# Reshaping a nanobody against a carrier domain

The surface covered by this nanobody was a largely helical, hydrophobic patch, edged with polar and acidic side chains, on a carrier domain-containing protein from Magnetococcaceae. Every structure and binding outcome here came from computation, and none from measurement.

Target: MQQATIAAILAEAITELNRQLPAESRLQSQDSETILVGEGGVLDSLSLITLFVAVEEQLQEQLDLSLSLLDAMADEGNMAHFHTLGRLTQWLVEQA

Starting nanobody: QVQLQESGGGLVQAGGSLRLSCAASGRTFSINTRGWFRQAPGKEREFVAAILLRNGSTNYADSVKGRFTISRDNAKNTVYLQMNSLKPEDTAVYYCAAIGFSPEDPFKLYWGQGTQVTVSS

This is the structural model for those sequences.
């Protein structure tokens, strides 16, 4: 149940981010291999902050899960979890 | 290594205004985005505003849109948060943030020490 909720939160946050971006800057896919952070990624740092803030708000609202994704990503031990949408989804399920 | 110093906090009456400043020093050449977050006692830190240094693009939390404005002075490595029409609900410690990309690490996040803003009714 929480995996499906987390996947929906991420999908809606990406959809909303894309609405705010010019077409050429949008994430072109939303599968598990979609790169969010790191080499090969297309998001700038403002877009990443925007996405993660939206996700944090929904995790708190829907799951009562209080996480700072920005702080977690800045910890070098956690960086790999944020590389792709699939890895972030799996990591969030483990935090819930 | 980047150091951030906030200033401009204080006590203000509801409906009033404050202007926060955040000066950056150290290895700032790789910083691309600056932002403001806030944390009230017993609550999680929440996003307020951010600005992309390259072109000045901004984003704001819904709760502050139309009342707060983020701006920058790249020559001084300083960002500002103009806070107008302040409400008691804006009471918090305000933190500035710097986000950077470097050759060794694709993402870095730095936080300031925070400055208290208190809005009384």
């Amino acid at each position: 149940m929480q995996q499906a909720t987390i996947a929906a939160i991420l999908a809606e946050a990406i959809t909303e981010l894309n609405r705010q971006l010019p077409a050429e800057s949008r994430l072109q896919s939303q599968d598990s291999e979609t790169i969010l952070v790191g080499e090969g990624g297309v998001l700038d740092s403002l877009s990443l902050i925007t996405l993660f803030v939206a996700v944090e708000e929904q995790l708190q609202e829907q799951l009562d899960l209080s996480l700072s994704l920005l702080d977690a990503m800045a910890d070098e031990g956690n960086m790999a979890h944020f590389h792709t949408l699939g890895r972030l989804t799996q990591w969030l399920v483990e935090q819930a | 290594q980047v150091q951030l110093q906030e200033s401009g906090g204080g006590l203000v009456q509801a409906g009033g205004s404050l202007r926060l400043s955040c000066a950056a020093s150290g290895r700032t050449f790789s910083i691309n985005t600056r932002g403001w977050f806030r944390q009230a006692p017993g609550k999680e830190r929440e996003f307020v505003a951010a600005i992309l240094l390259r072109n000045g693009s901004t984003n704001y939390a819904d709760s502050v849109k139309g009342r707060f404005t983020i701006s920058r002075d790249n020559a001084k490595n300083t960002v500002y948060l103009q806070m107008n029409s302040l409400k008691p609900e804006d009471t918090a410690v305000y933190y500035c943030a710097a986000i950077g990309f470097s050759p060794e690490d694709p993402f870095k996040l730095y936080w300031g020490q925070g400055t208290q803003v208190t809005v009384s009714s």

Numbering runs sequentially along each chain, without an antibody scheme. At the start, the nanobody's CDR1 and CDR2 met target Asp44 through Thr50, while CDR3 and the framework reached Ile49, Val53 and the stretch from Leu70 to Met79. Each variant made one swap in the parent, the best nanobody up to that point.

## 1. Leu52Asp

Leu52Asp in CDR2 improved the modelled interface and was carried forward. Leucine had rested against target Asp44 and Leu46; aspartate instead put a negative charge near Asp44, and binder Thr33 lost its packing against Ile49. Like charges normally repel, so these contacts did not explain the gain.

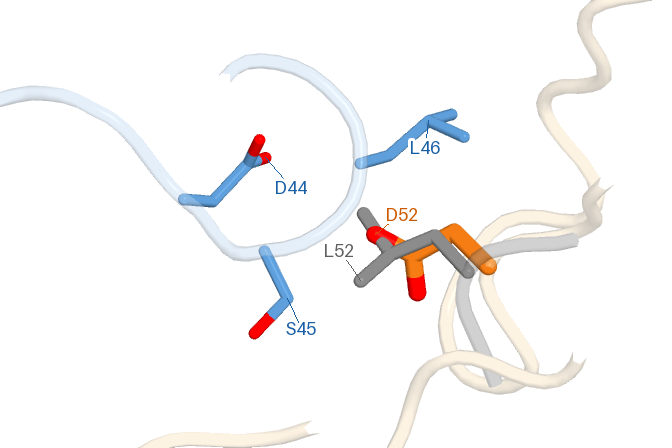
Leu52Asp is shown with the old side chain in gray, the new one in orange, and target Asp44, Ser45 and Leu46 in blue. Throughout, dashed lines are the polar contacts of just the one model drawn; the text follows the consensus of the predictions, so the two can differ.

## 2. Ile99His

With Ile99His in CDR3, predicted binding was sharply reduced, and the swap was dropped. Isoleucine had packed against target Ile49, whereas the histidine variant could not be placed reliably. A polar ring probably suited that hydrocarbon neighbor poorly.

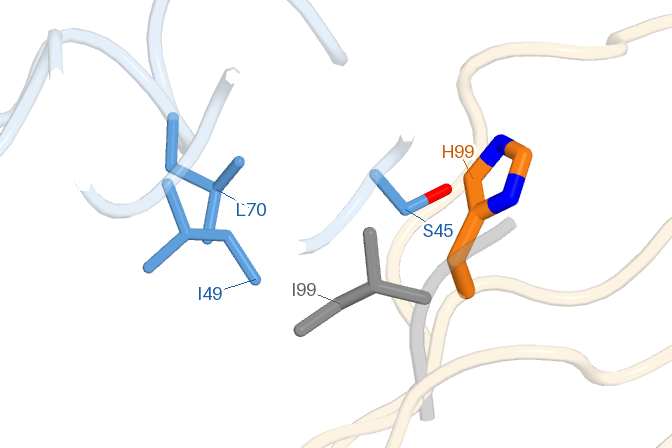
Ile99His is overlaid on the parent's pose, near target Ser45, Ile49 and Leu70.

## 3. Ile99Gln

Ile99Gln was computed to be strongly unfavorable and was discarded. The contact with target Ile49 gave way to an uncertain binding position. Glutamine's amide needs hydrogen-bond partners, which an isoleucine side chain cannot supply.

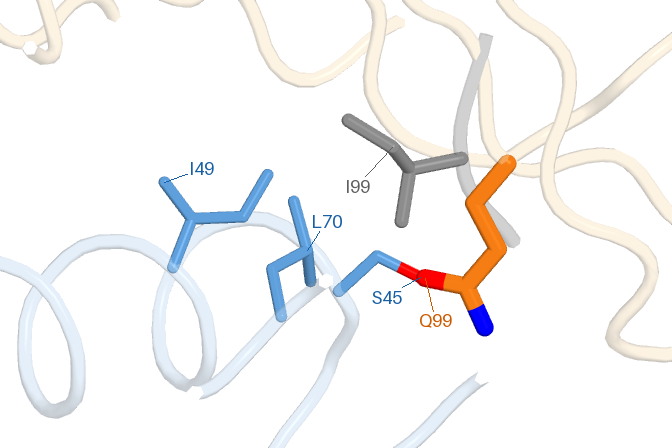
Ile99Gln is superimposed on the parent's pose, beside target Ser45, Ile49 and Leu70.

## 4. Ala50Trp

The modelled interface deteriorated severely with Ala50Trp in CDR2, so alanine stayed. It had only grazed target Leu46, and tryptophan yielded no dependable pose. There was probably too little room for so large a ring system.

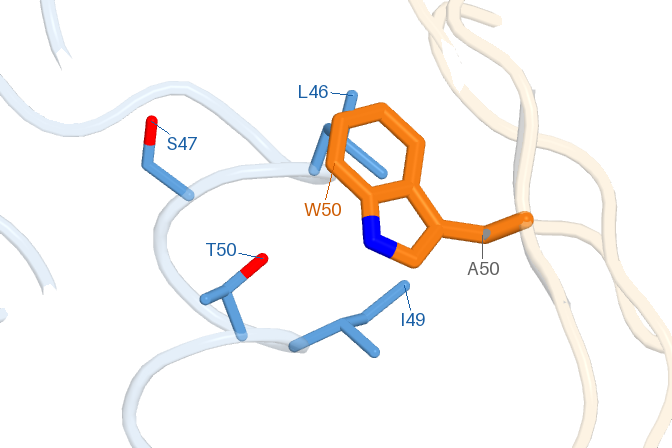
Ala50Trp is laid over the parent's pose, with target Leu46, Ser47, Ile49 and Thr50.

## 5. Phe107Met

Phe107Met in CDR3 left predicted binding essentially unchanged, and the parent was retained. Phenylalanine had lain across target Leu70, Met73, Ala74 and Met79. Methionine kept only Leu70 and Met73, and binder Arg54 lost a salt bridge to target Asp44. A flexible hydrophobic chain apparently preserved the packing that mattered most.

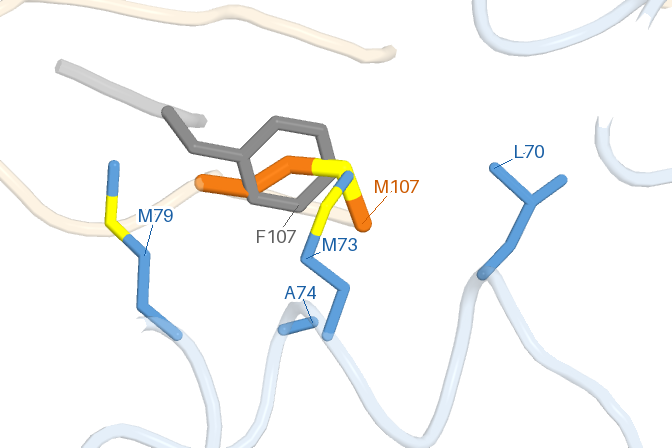
Phe107Met appears with target Leu70, Met73, Ala74 and Met79.

## 6. Leu109Asn

The CDR3 variant Leu109Asn was predicted to bind more weakly and was set aside. Leucine had covered target Leu70 and Ala74, but with asparagine the pose became uncertain. The two are similar in size, which pointed to polarity as the likely problem.

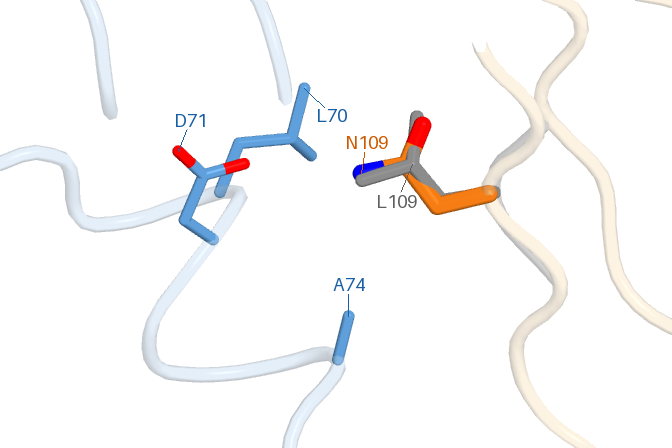
Leu109Asn is drawn beside target Leu70, Asp71 and Ala74.

## 7. Thr58Asp

Predicted binding held steady with Thr58Asp in CDR2, which was not adopted. Both side chains merely brushed target Leu46, suggesting a position peripheral enough to tolerate a charge.

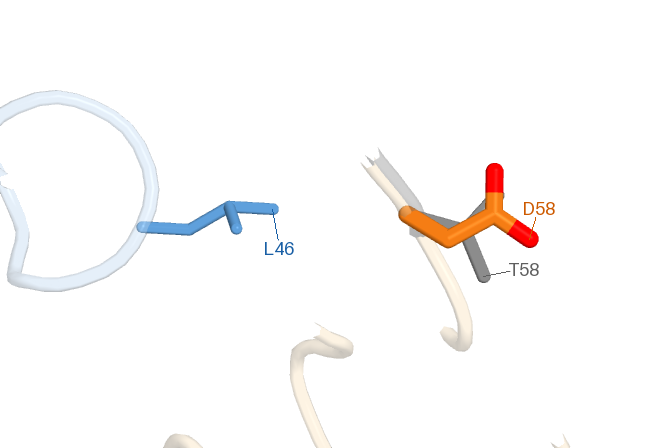
Thr58Asp is shown near target Leu46.

## 8. Ile99Asn

Ile99Asn was predicted to diminish binding greatly, and isoleucine remained. Packing against target Ile49 was again replaced by an unreliable pose. Histidine, glutamine and asparagine differ in shape, so their shared polarity was the likeliest cause.

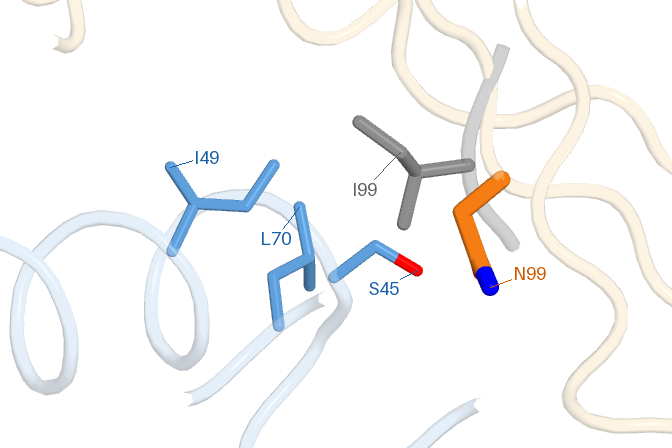
Ile99Asn is overlaid on the parent's pose, among target Ser45, Ile49 and Leu70.

## 9. Phe101Lys

Phe101Lys in CDR3 reduced predicted binding drastically and was rejected. The ring had sat against target Val37, Asp44 and Ser45; the lysine variant found no convincing placement. Although a positive charge near Asp44 might look attractive, the broad nonpolar ring seemed to matter more.

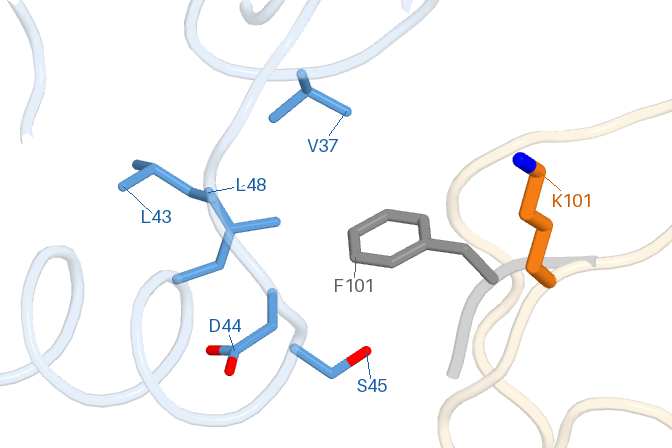
Phe101Lys appears with target Val37, Leu43, Asp44, Ser45 and Leu48.

## 10. Leu109Val

Leu109Val was computed to be about neutral, leaving the parent in place. Valine still reached target Leu70 and Ala74. Binder Arg45 gained a salt bridge to target Asp71, binder Trp111 met Leu70, and binder Phe107 traded Ala74 for Leu48. These adjustments may have offset the smaller side chain.

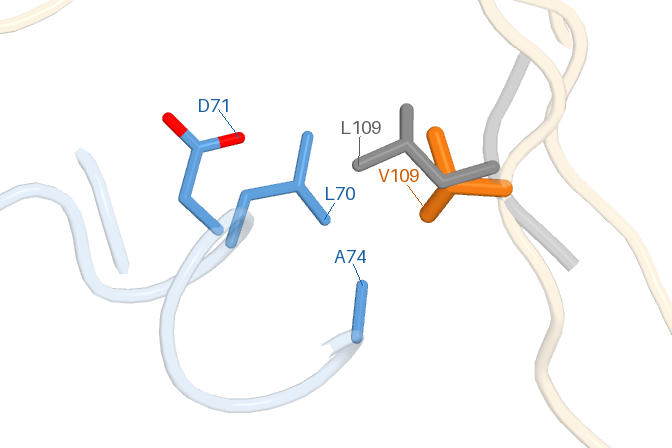
Leu109Val is shown against target Leu70, Asp71 and Ala74.

## 11. Ser57Ala

Ser57Ala in CDR2 was predicted to boost binding and joined Asp52 in the parent. Serine and alanine both made only glancing contact with target Leu46. Removing a hydroxyl beside a leucine may have helped, but no new contact accounted for the result.

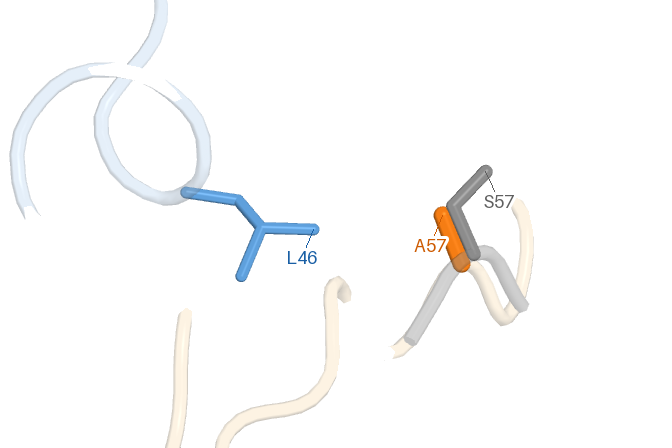
Ser57Ala is drawn near target Leu46.

## 12. Asp52Glu

With Asp52Glu, predicted binding was much the same, so aspartate stayed. The longer side chain exchanged the close approach to target Asp44 for a hydrogen bond to Ser45. Binder Asn32 also bonded to Ser45, and binder Leu109 met target Asp71. Better-looking contacts thus brought no clear advantage.

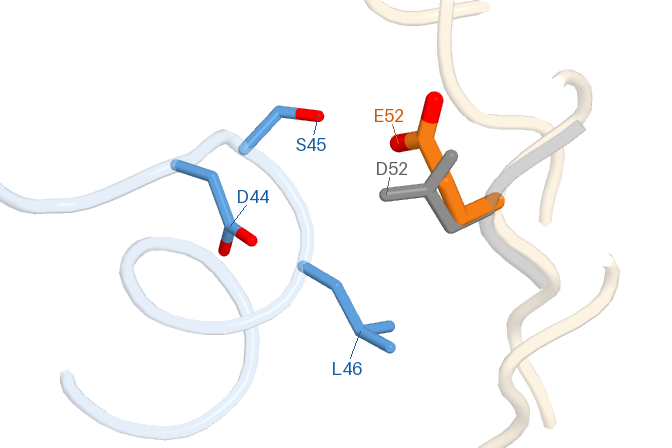
Asp52Glu appears beside target Asp44, Ser45 and Leu46.

## 13. Ile99Phe

The Ile99Phe variant was predicted to bind more tightly and became the parent. Where isoleucine had packed only against target Ile49, the ring spanned Ser45, Ile49 and Leu70. Around it, binder Phe37 switched from Leu70 to Ile49, binder Leu109 gained Asp71, and binder Phe101 released target Asp44 and Ser45. Unlike the polar replacements, phenylalanine probably filled this space while keeping it hydrophobic.

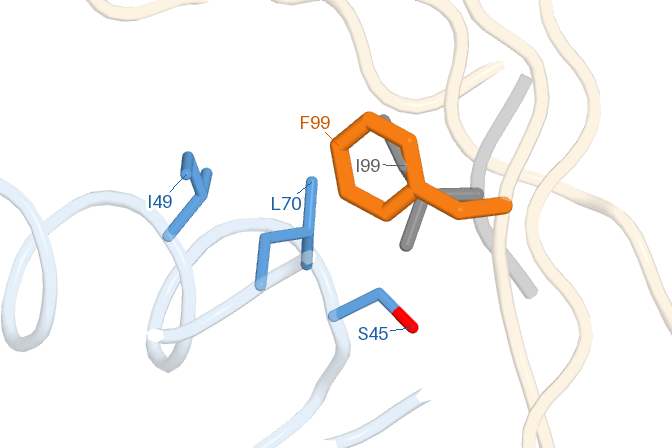
Ile99Phe is shown among target Ser45, Ile49 and Leu70.

## 14. Phe107Ser

Phe107Ser was computed to be unfavorable and was not kept. Packing against target Leu70, Met73 and Ala74 gave way to a hydrogen bond with the Met73 backbone. Binder Phe101 picked up Ser45 and Met73, and binder Phe37 moved from Ile49 to Leu70. These contacts apparently could not replace the hydrophobic bulk that methionine had preserved.

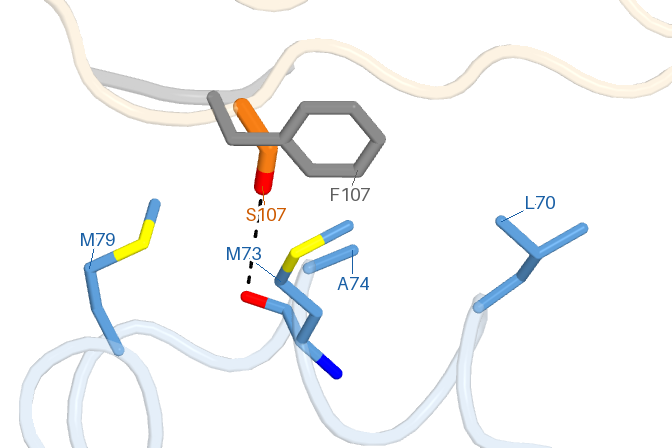
Phe107Ser is drawn with target Leu70, Met73, Ala74 and Met79.

## 15. Thr33Ala

The modelled interface deteriorated with Thr33Ala in CDR1, and threonine was retained. It had lightly touched target Ser45 and Leu46, while alanine skimmed Ser45 and Ile49. Binder Asn32 gained a hydrogen bond to Ser45, but binder Phe37 left Ile49 for Leu70, and binder Glu44 lost target Ser66. Threonine may therefore have helped seat the wider interface.

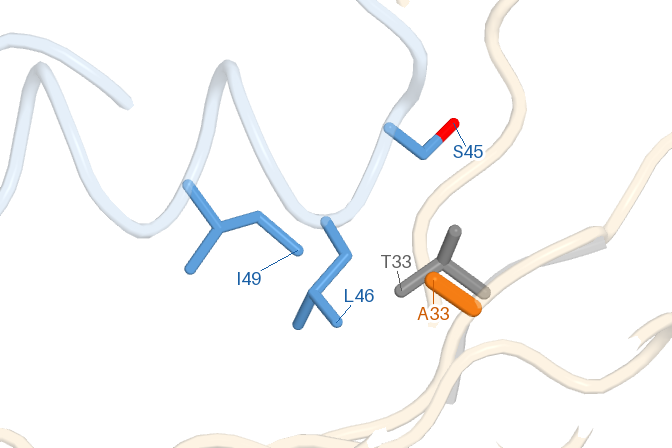
Thr33Ala appears near target Ser45, Leu46 and Ile49.

## 16. Glu104Ser

Glu104Ser in CDR3 made no appreciable difference to predicted binding and was left out. Neither residue touched the target consistently, so the charge here seemed dispensable.

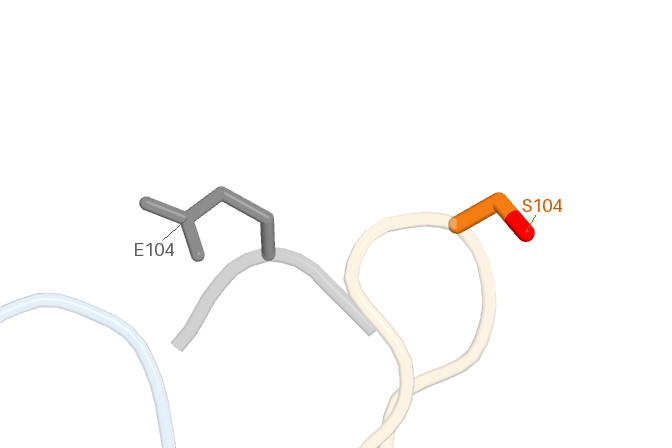
Glu104Ser is shown with the parent laid onto the variant's pose and no target residue close enough to draw.

## 17. Leu109Ile

Predicted binding was reduced by Leu109Ile, so leucine remained. Isoleucine kept target Leu70 and Ala74 but lost Asp71, and binder Phe99 came away from Ser45 and Leu70. Binder Phe37 shifted from Ile49 to Leu70, while binder Thr33 gained Leu46 and binder Phe107 gained Leu48. The altered shape may have unsettled Phe99; the similarly branched valine had been tolerated, but it is smaller and was tried before Phe99 arrived.

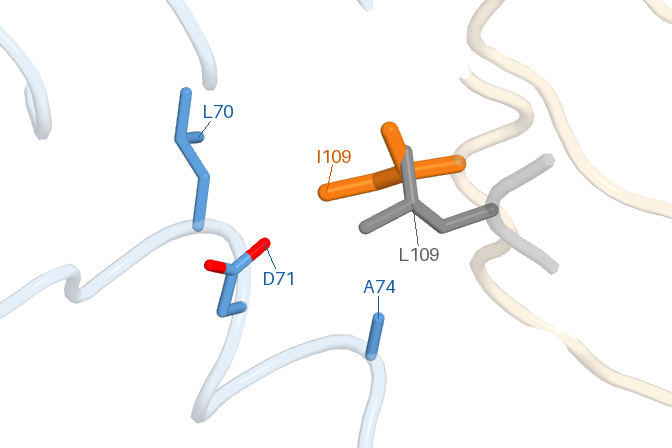
Leu109Ile is drawn against target Leu70, Asp71 and Ala74.

## 18. Asp105Gly

Asp105Gly in CDR3 improved predicted binding and was kept. Aspartate had made no lasting target contact, and glycine only skimmed Met79, too little to explain the gain. Greater loop freedom or the loss of a charge may have contributed.

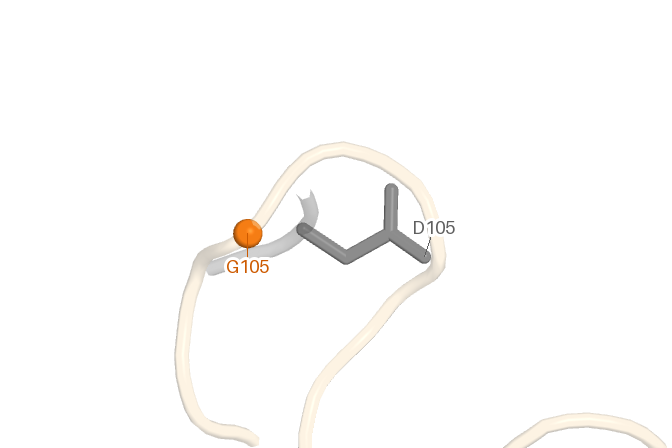
Asp105Gly is shown with no target residue near enough to be drawn.

## What this target wants from a binder

The best design combined Leu52Asp + Ser57Ala + Ile99Phe + Asp105Gly. It was predicted to bind far more tightly than the starting nanobody, with a confidently modelled interface.

Final nanobody: QVQLQESGGGLVQAGGSLRLSCAASGRTFSINTRGWFRQAPGKEREFVAAIDLRNGATNYADSVKGRFTISRDNAKNTVYLQMNSLKPEDTAVYYCAAFGFSPEGPFKLYWGQGTQVTVSS

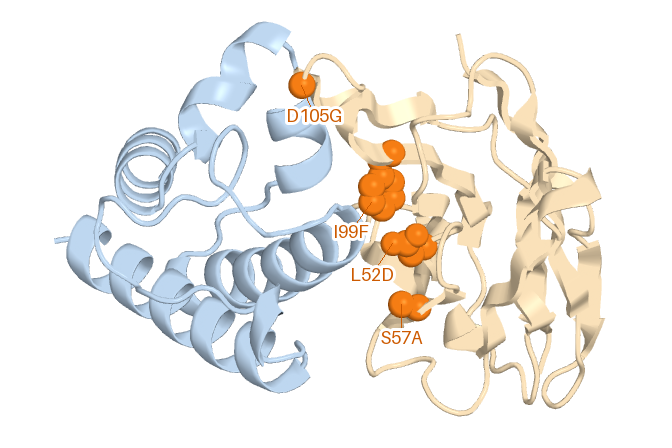
The whole final complex shows the target in pale blue, the binder in pale orange, and the side chains that differ from the start as orange spheres.

The predictions favored a hydrophobic CDR3 spread across the target's helices. Binder position 99 did best as phenylalanine, bridging target Ser45, Ile49 and Leu70. Phe101 finished against target Val37, Leu48 and Met79. Position 107 needed nonpolar bulk, phenylalanine or methionine, over Leu70 and Met73, and leucine was the safest fit at 109, against Leu70, Asp71 and Ala74.

Around this core lay binder contacts that were never varied: Phe37 on target Ile49 and Leu70, Phe47 on Ile49 and Val53, Glu44 on Ser66, and hydrogen bonds from Asn59 to Thr50 and from Trp111 to Asp71.

At the edges, the predictions preferred an acidic residue at binder position 52, alanine at 57, glycine at 105 and threonine at 33, for less certain reasons. They argued against a bulky residue at 50, isoleucine at 109 alongside Phe99 and, above all, polar or charged side chains at 99, 101, 107 and 109.